# Reviewing nanobody mutations against a GIY-YIG nuclease family protein

The surface covered by the binder combined charged loops, helical segments and strand residues, with an exposed phenylalanine among several acidic side chains. It belonged to a GIY-YIG nuclease family protein from an Acetobacteraceae bacterium, and the binder was a 113-residue nanobody (VHH). Every structure and every effect on binding described here came from computation, not experiment.

Target: MSEYVYFLKDAEKELMKIGISKEPLAEAKSLPVKIDLEASRVLPFPDKMMAEAVMEELVHFLKAFEHGENTGWYTTEAKDDLLGQAEQLGITVEPLLQ

Starting binder: DVQLQASGGGSVQAGGSLRLSCVASQNIDDFINMGWYRQVPGSQRERVALIGKGGTFYAGSVEGRFTISRDNAKNSIYLQMNNLKPEDSAVYYCRALNEYGYWGQGTQVTVSS

Predicted structure:
Amino acid sequence: MSEYVYFLKDAEKELMKIGISKEPLAEAKSLPVKIDLEASRVLPFPDKMMAEAVMEELVHFLKAFEHGENTGWYTTEAKDDLLGQAEQLGITVEPLLQ
Amino acid sequence: DVQLQASGGGSVQAGGSLRLSCVASQNIDDFINMGWYRQVPGSQRERVALIGKGGTFYAGSVEGRFTISRDNAKNSIYLQMNNLKPEDSAVYYCRALNEYGYWGQGTQVTVSS
């Protein structure tokens, strides 16, 4: 049973939402905007505390990309930086759709 | 439509400095972020520096040498590039993002050893 750090790409805008969920596909479907499911990614973790610690480390580097304060939304150009940071931490990146 | 006009490129010797400018056609407070990318022929554009309301970003290769800044009154951002190296030679592009991305035309920076 995994906790996921998710990266949900807005289907139309250059934005993505980052957060934590056991059910990232359900999270994507619950948002009031259309999500590009095929472009979206997840990072699996065994528990929420580990997912939170990693997410906090990744988003620390993304202050210039924030869309609003504490919204969880970022500009999508940050995606490659996030993947690079996750790889530096030894974390597997998976597609949202498996 | 958003227009971005970049300037300030040129040729310098290694160790030299240049200052790039980018003027936007609209109020830069309307953008989520603005910044600079660079590209050498045959490669993808590399993110160099960004400035947003939450902070700044610098590529590791330029941190400590380059400084991005913003002047809202002039609808402009700047990139101060110090201690330039031959590896910094590239076409530099200004970008602005307000949920959609916009690119300026490039300005060439050439650093000779």

Numbering runs sequentially along each chain, without an antibody scheme. Each mutant was built on and compared with the baseline, the best design up to that point.

## I32→T

I32, in the binder's CDR1, packed against target H67 and T75. When threonine went in, predicted affinity fell. The mutant could not be placed reliably on the target, and a smaller, more polar side chain may have covered those residues less well.

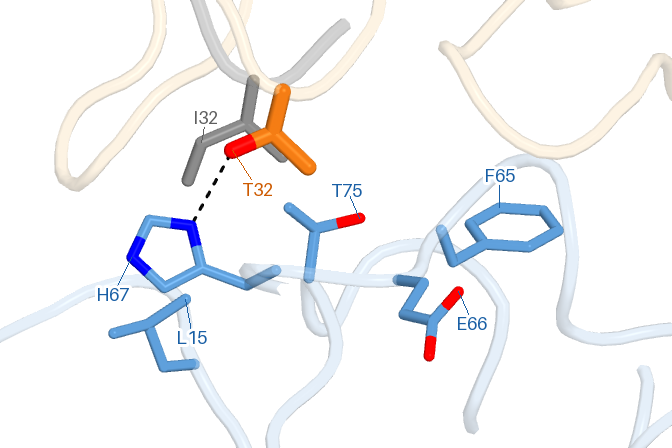
I32→T near target H67 and T75, with the old side chain gray, the new one orange and target residues blue. Throughout, dashed lines are the polar contacts of just the one model drawn; only those that persist from model to model count as bonds in the text.

## G54→W and R95→W

G54 in CDR2 lay at the fringe of target K63 and E66, while R95 in CDR3 formed salt bridges with target E14 and E77. Introducing both tryptophans lowered predicted affinity. No dependable pose emerged. Lost charge pairing was a plausible cause, but added bulk at either site could also have contributed.

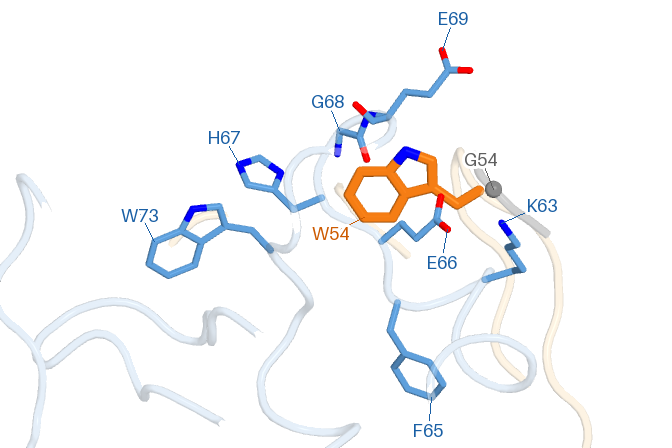
G54→W near target K63, E66 and E69, with the mutant laid onto the earlier design's pose.

## G101→Y

G101 in CDR3 only grazed target E14. Tyrosine there pushed modelled binding downward. The binding mode became uncertain, perhaps because the loop needed glycine's flexibility or small size.

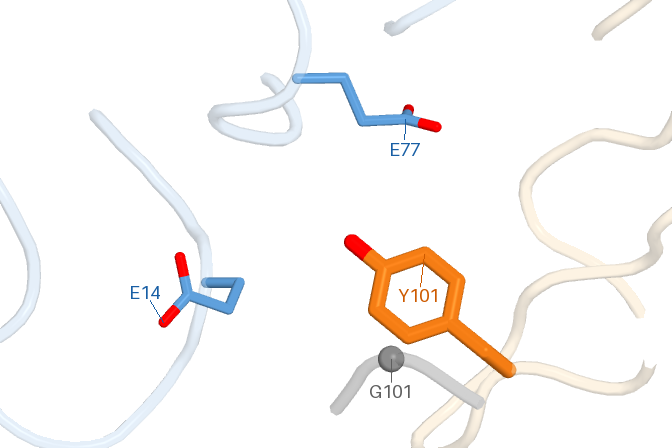
G101→Y beside target E14 and E77.

## L97→Y

L97 in CDR3 rested against target E14 and T75. With tyrosine in its place, the modelled complex seemed more loosely bound. Without a trustworthy pose, the cause remained unclear, though the larger ring may have been hard to accommodate in this setting.

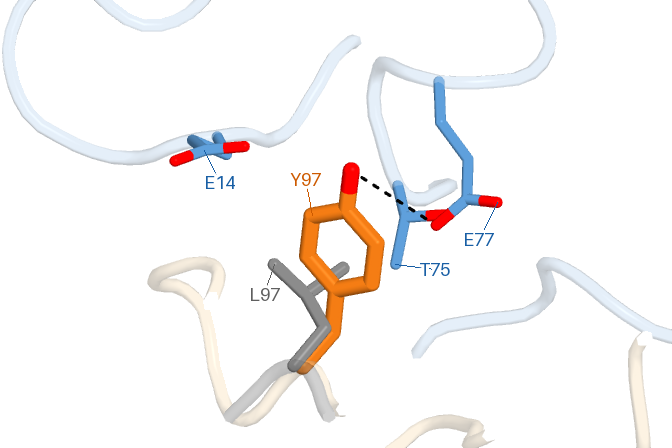
L97→Y beside target E14, T75 and E77.

## Y100→S

Y100 in CDR3 leaned on target K13. Serine left the binder's predicted hold about as it was, and the baseline was kept. S100 made no persistent target contact, suggesting that the ring had contributed little.

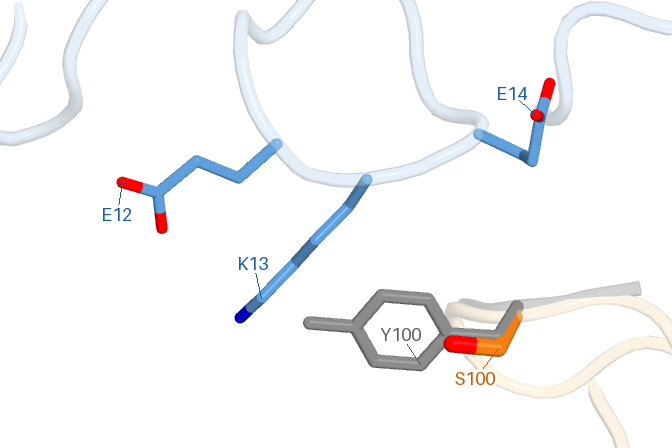
Y100→S near target E12, K13 and E14.

## L50→R and F57→V

In CDR2, L50 packed against target F65 and E77, and F57 also touched F65. The complex bearing both mutations was predicted to be looser than the baseline. Its arrangement was uncertain. Adding a charge and removing a ring could each have spoiled the nonpolar cover over F65.

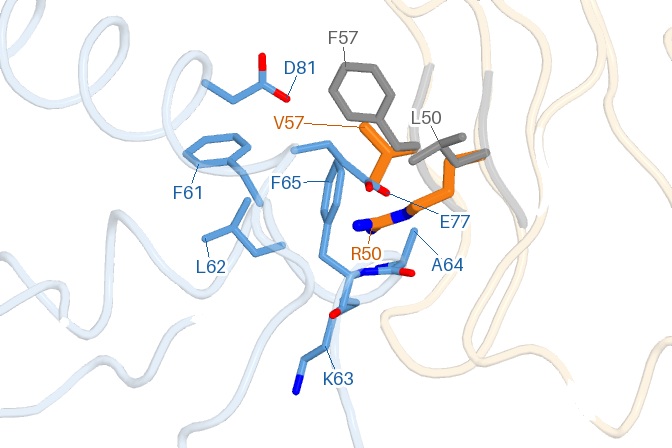
L50→R and F57→V around target F65 and E77, with the mutant laid onto the earlier design's pose.

## G54→R and F57→W

Binder G54 had little contact with target K63 and E66, and binder F57 lay against target F65. When arginine and tryptophan went in together, predicted affinity rose, and this mutant became the baseline.

R54 formed salt bridges with target E66 and E69 and packed on E69, despite approaching the like-charged K63. W57 kept the contact with F65, while binder framework residue R47 lost its own. The new charge pairs and the broader ring were both plausible contributors, but neither mutation was tested alone.

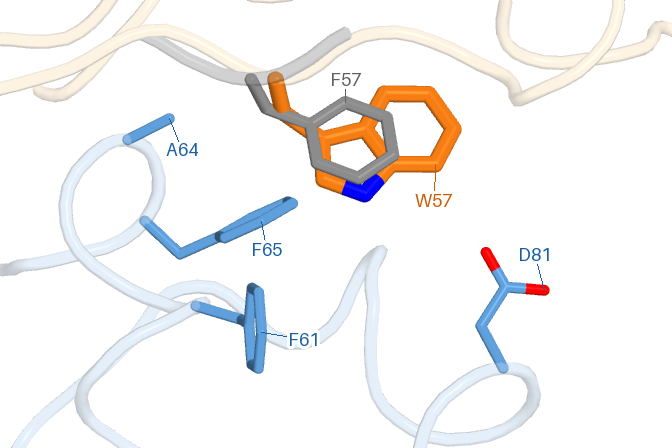
F57→W beside target F61, A64 and F65.

## I32→N

Binder I32 still rested on target H67 and T75. Introducing asparagine lowered predicted affinity. As with threonine, no reliable pose was found, so a cost from lost nonpolar packing could only be inferred for this baseline.

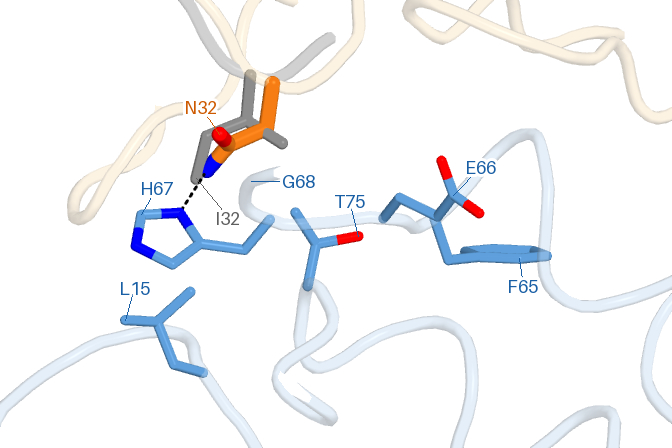
I32→N near target H67 and T75.

## L50→N and L97→Y

Binder L50 touched target F65 and E77, and binder L97 touched target E14 and T75. Together, these mutations moved modelled binding essentially nowhere, and neither was carried forward.

N50 retained only F65, while Y97 kept the leucine's partners and added E77. Elsewhere, binder R47 gained packing on target A78, binder N33 lost its hydrogen bond to the target A64 backbone, and binder R95 lost its salt bridge to E77. Gains and losses may have cancelled. Tyrosine could evidently fit at 97 here, though whether N50 or the changed baseline allowed this was unresolved.

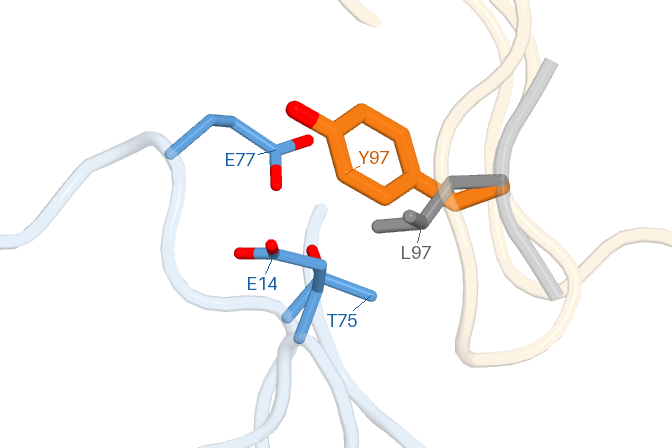
L97→Y against target E14, T75 and E77.

## N33→K

N33 in CDR1 hydrogen-bonded to target T75, E77 and the backbone of A64. With lysine there, the modelled complex seemed far more loosely bound. No credible pose remained. Although lysine might appear to suit a nearby glutamate, it is longer and cannot accept hydrogen bonds, so it probably could not replace the compact amide.

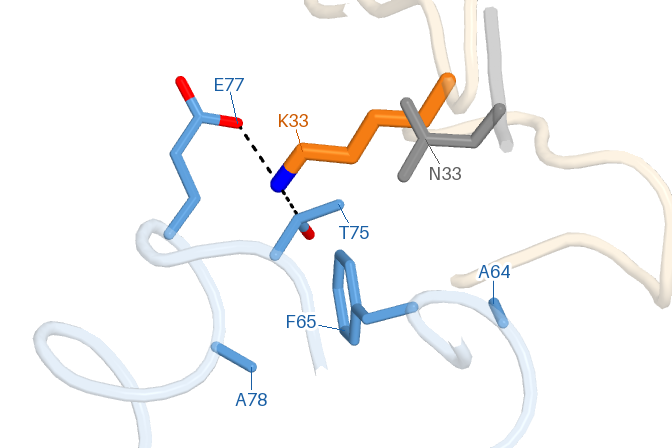
N33→K among target A64, T75 and E77.

## L97→H

Binder L97 offered only packing to target E14 and T75. Histidine left the predicted hold far tighter, and this mutant became the baseline.

H97 preserved that packing and added a hydrogen bond to the E14 backbone. A ring smaller than tyrosine's, with nitrogens available for hydrogen bonding, seemed well suited to this polar site.

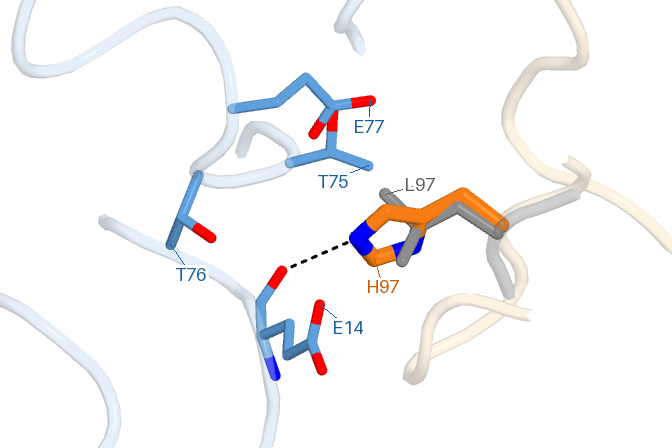
L97→H beside target E14 and T75.

## G101→M

Binder G101 sat just within reach of target E14. The complex bearing methionine was predicted to be looser than the baseline. M101 packed on E14, but binder R95 lost its salt bridge to that residue, apparently a poor trade. Together with the tyrosine result, this suggested that large side chains disturbed this part of CDR3.

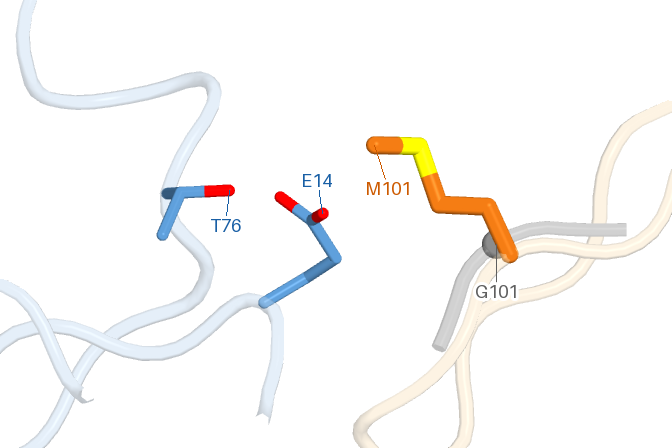
G101→M near target E14 and T76.

## L50→V

Binder L50 lay against target F65 and E77. When valine went in, predicted affinity rose sharply, and the mutation joined the baseline.

V50 packed on target A64 and F65 and no longer touched E77. Binder R54 gained packing on target K63, while N33 lost its bond to the A64 backbone. A shorter, still nonpolar side chain may have let CDR2 settle against the helix, although these contacts did not fully explain so large a gain.

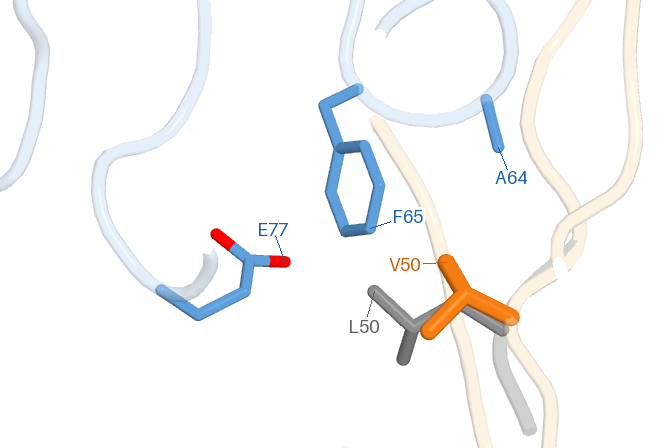
L50→V among target A64, F65 and E77.

## I51→P and E99→S

I51 in CDR2 only brushed target A64. E99 in CDR3 packed on target K13 and L15, formed a salt bridge with K13 and shared a backbone-to-backbone hydrogen bond with E14. Introducing both mutations greatly lowered predicted affinity. The binder's placement became unreliable. Serine gave up the charge and reach of glutamate, while proline may have distorted CDR2, and their effects could not be separated.

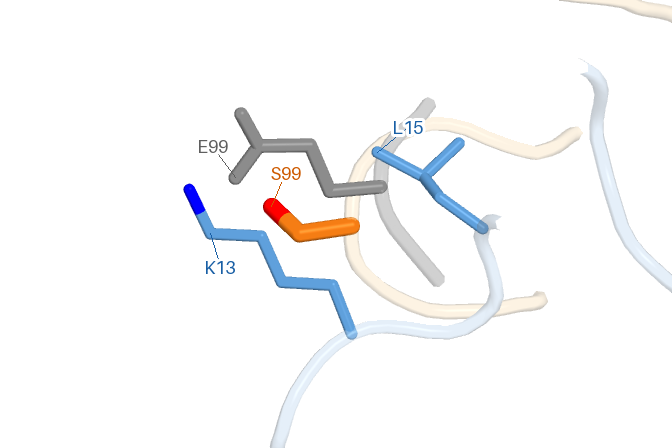
E99→S near target K13 and L15, with the mutant laid onto the earlier design's pose.

## I32→N on the updated baseline

Binder I32 continued to pack on target H67 and T75. This time asparagine pushed modelled binding neither up nor down appreciably, and isoleucine stayed. N32 kept both contacts and hydrogen-bonded to H67. With H97 and V50 present, the interface may have been secure enough to accommodate a mutation that had earlier been costly.

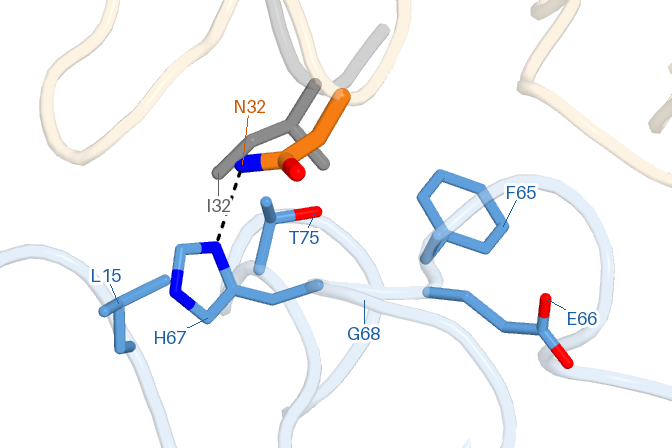
I32→N against target H67 and T75.

## Y100→R

Binder Y100 lay alongside target K13. With arginine there, the modelled complex seemed about as tightly bound, so tyrosine was retained. R100 packed on target E14 instead, without a salt bridge. Like serine, it suggested a tolerant position.

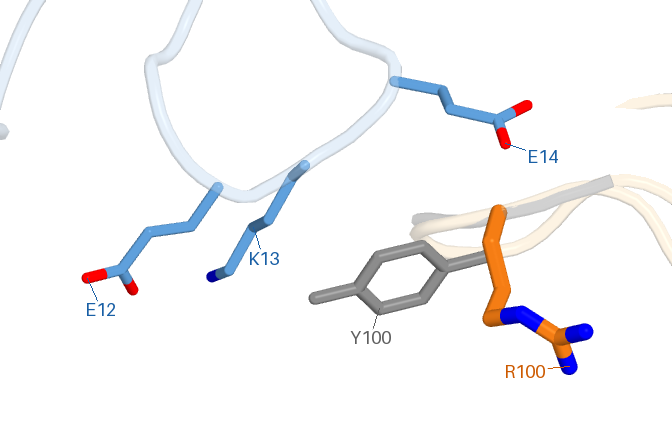
Y100→R near target E12, K13 and E14.

## The final design

The best design carried L50→V, G54→R, F57→W and L97→H. It had a confidently modelled interface and was predicted to bind far better than the starting binder.

Final binder: DVQLQASGGGSVQAGGSLRLSCVASQNIDDFINMGWYRQVPGSQRERVAVIGKRGTWYAGSVEGRFTISRDNAKNSIYLQMNNLKPEDSAVYYCRAHNEYGYWGQGTQVTVSS

In its model, W57 reached target F61 as well as F65, and R47 packed on F65 and A78. R95 paired only with E14. H97 kept its packing but did not show the backbone hydrogen bond, so that bond was an uncertain explanation for its benefit.

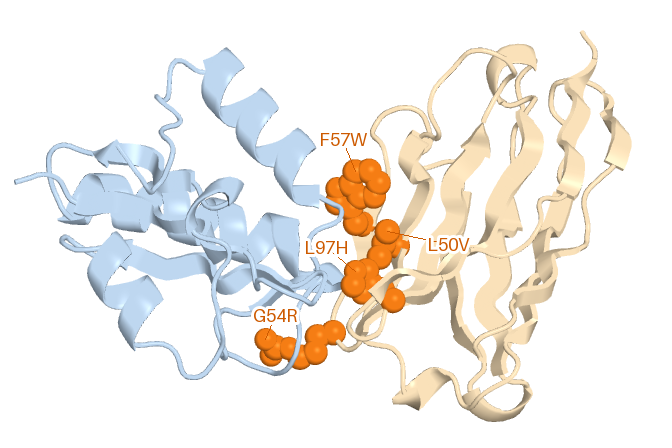
The final complex, with the target pale blue, the binder pale orange and side chains that differ from the start as orange spheres.

## What this target wants from a binder

Around target F61, A64 and F65, the predictions favored nonpolar cover, with a compact valine at binder position 50 and a large aromatic at 57. Near target E14 and T75, they favored histidine at 97.

Complementary charges surrounded this packing in the preferred model: binder R54 with target E66 and E69, R47 with D81, R95 with E14, and E99 with K13. These pairings, like W57, were not tested by single mutations. Binder N33 supplied a short amide for hydrogen bonds to target T75 and E77.

The predictions argued against lysine at 33 and bulky replacements for G101. They also disfavored the pairs W54 with W95, R50 with V57, and P51 with S99. Isoleucine was the safer choice at 32 and tyrosine at 97 brought no gain, though the cost of changing either site depended on the surrounding design. Position 100 appeared the freest to vary.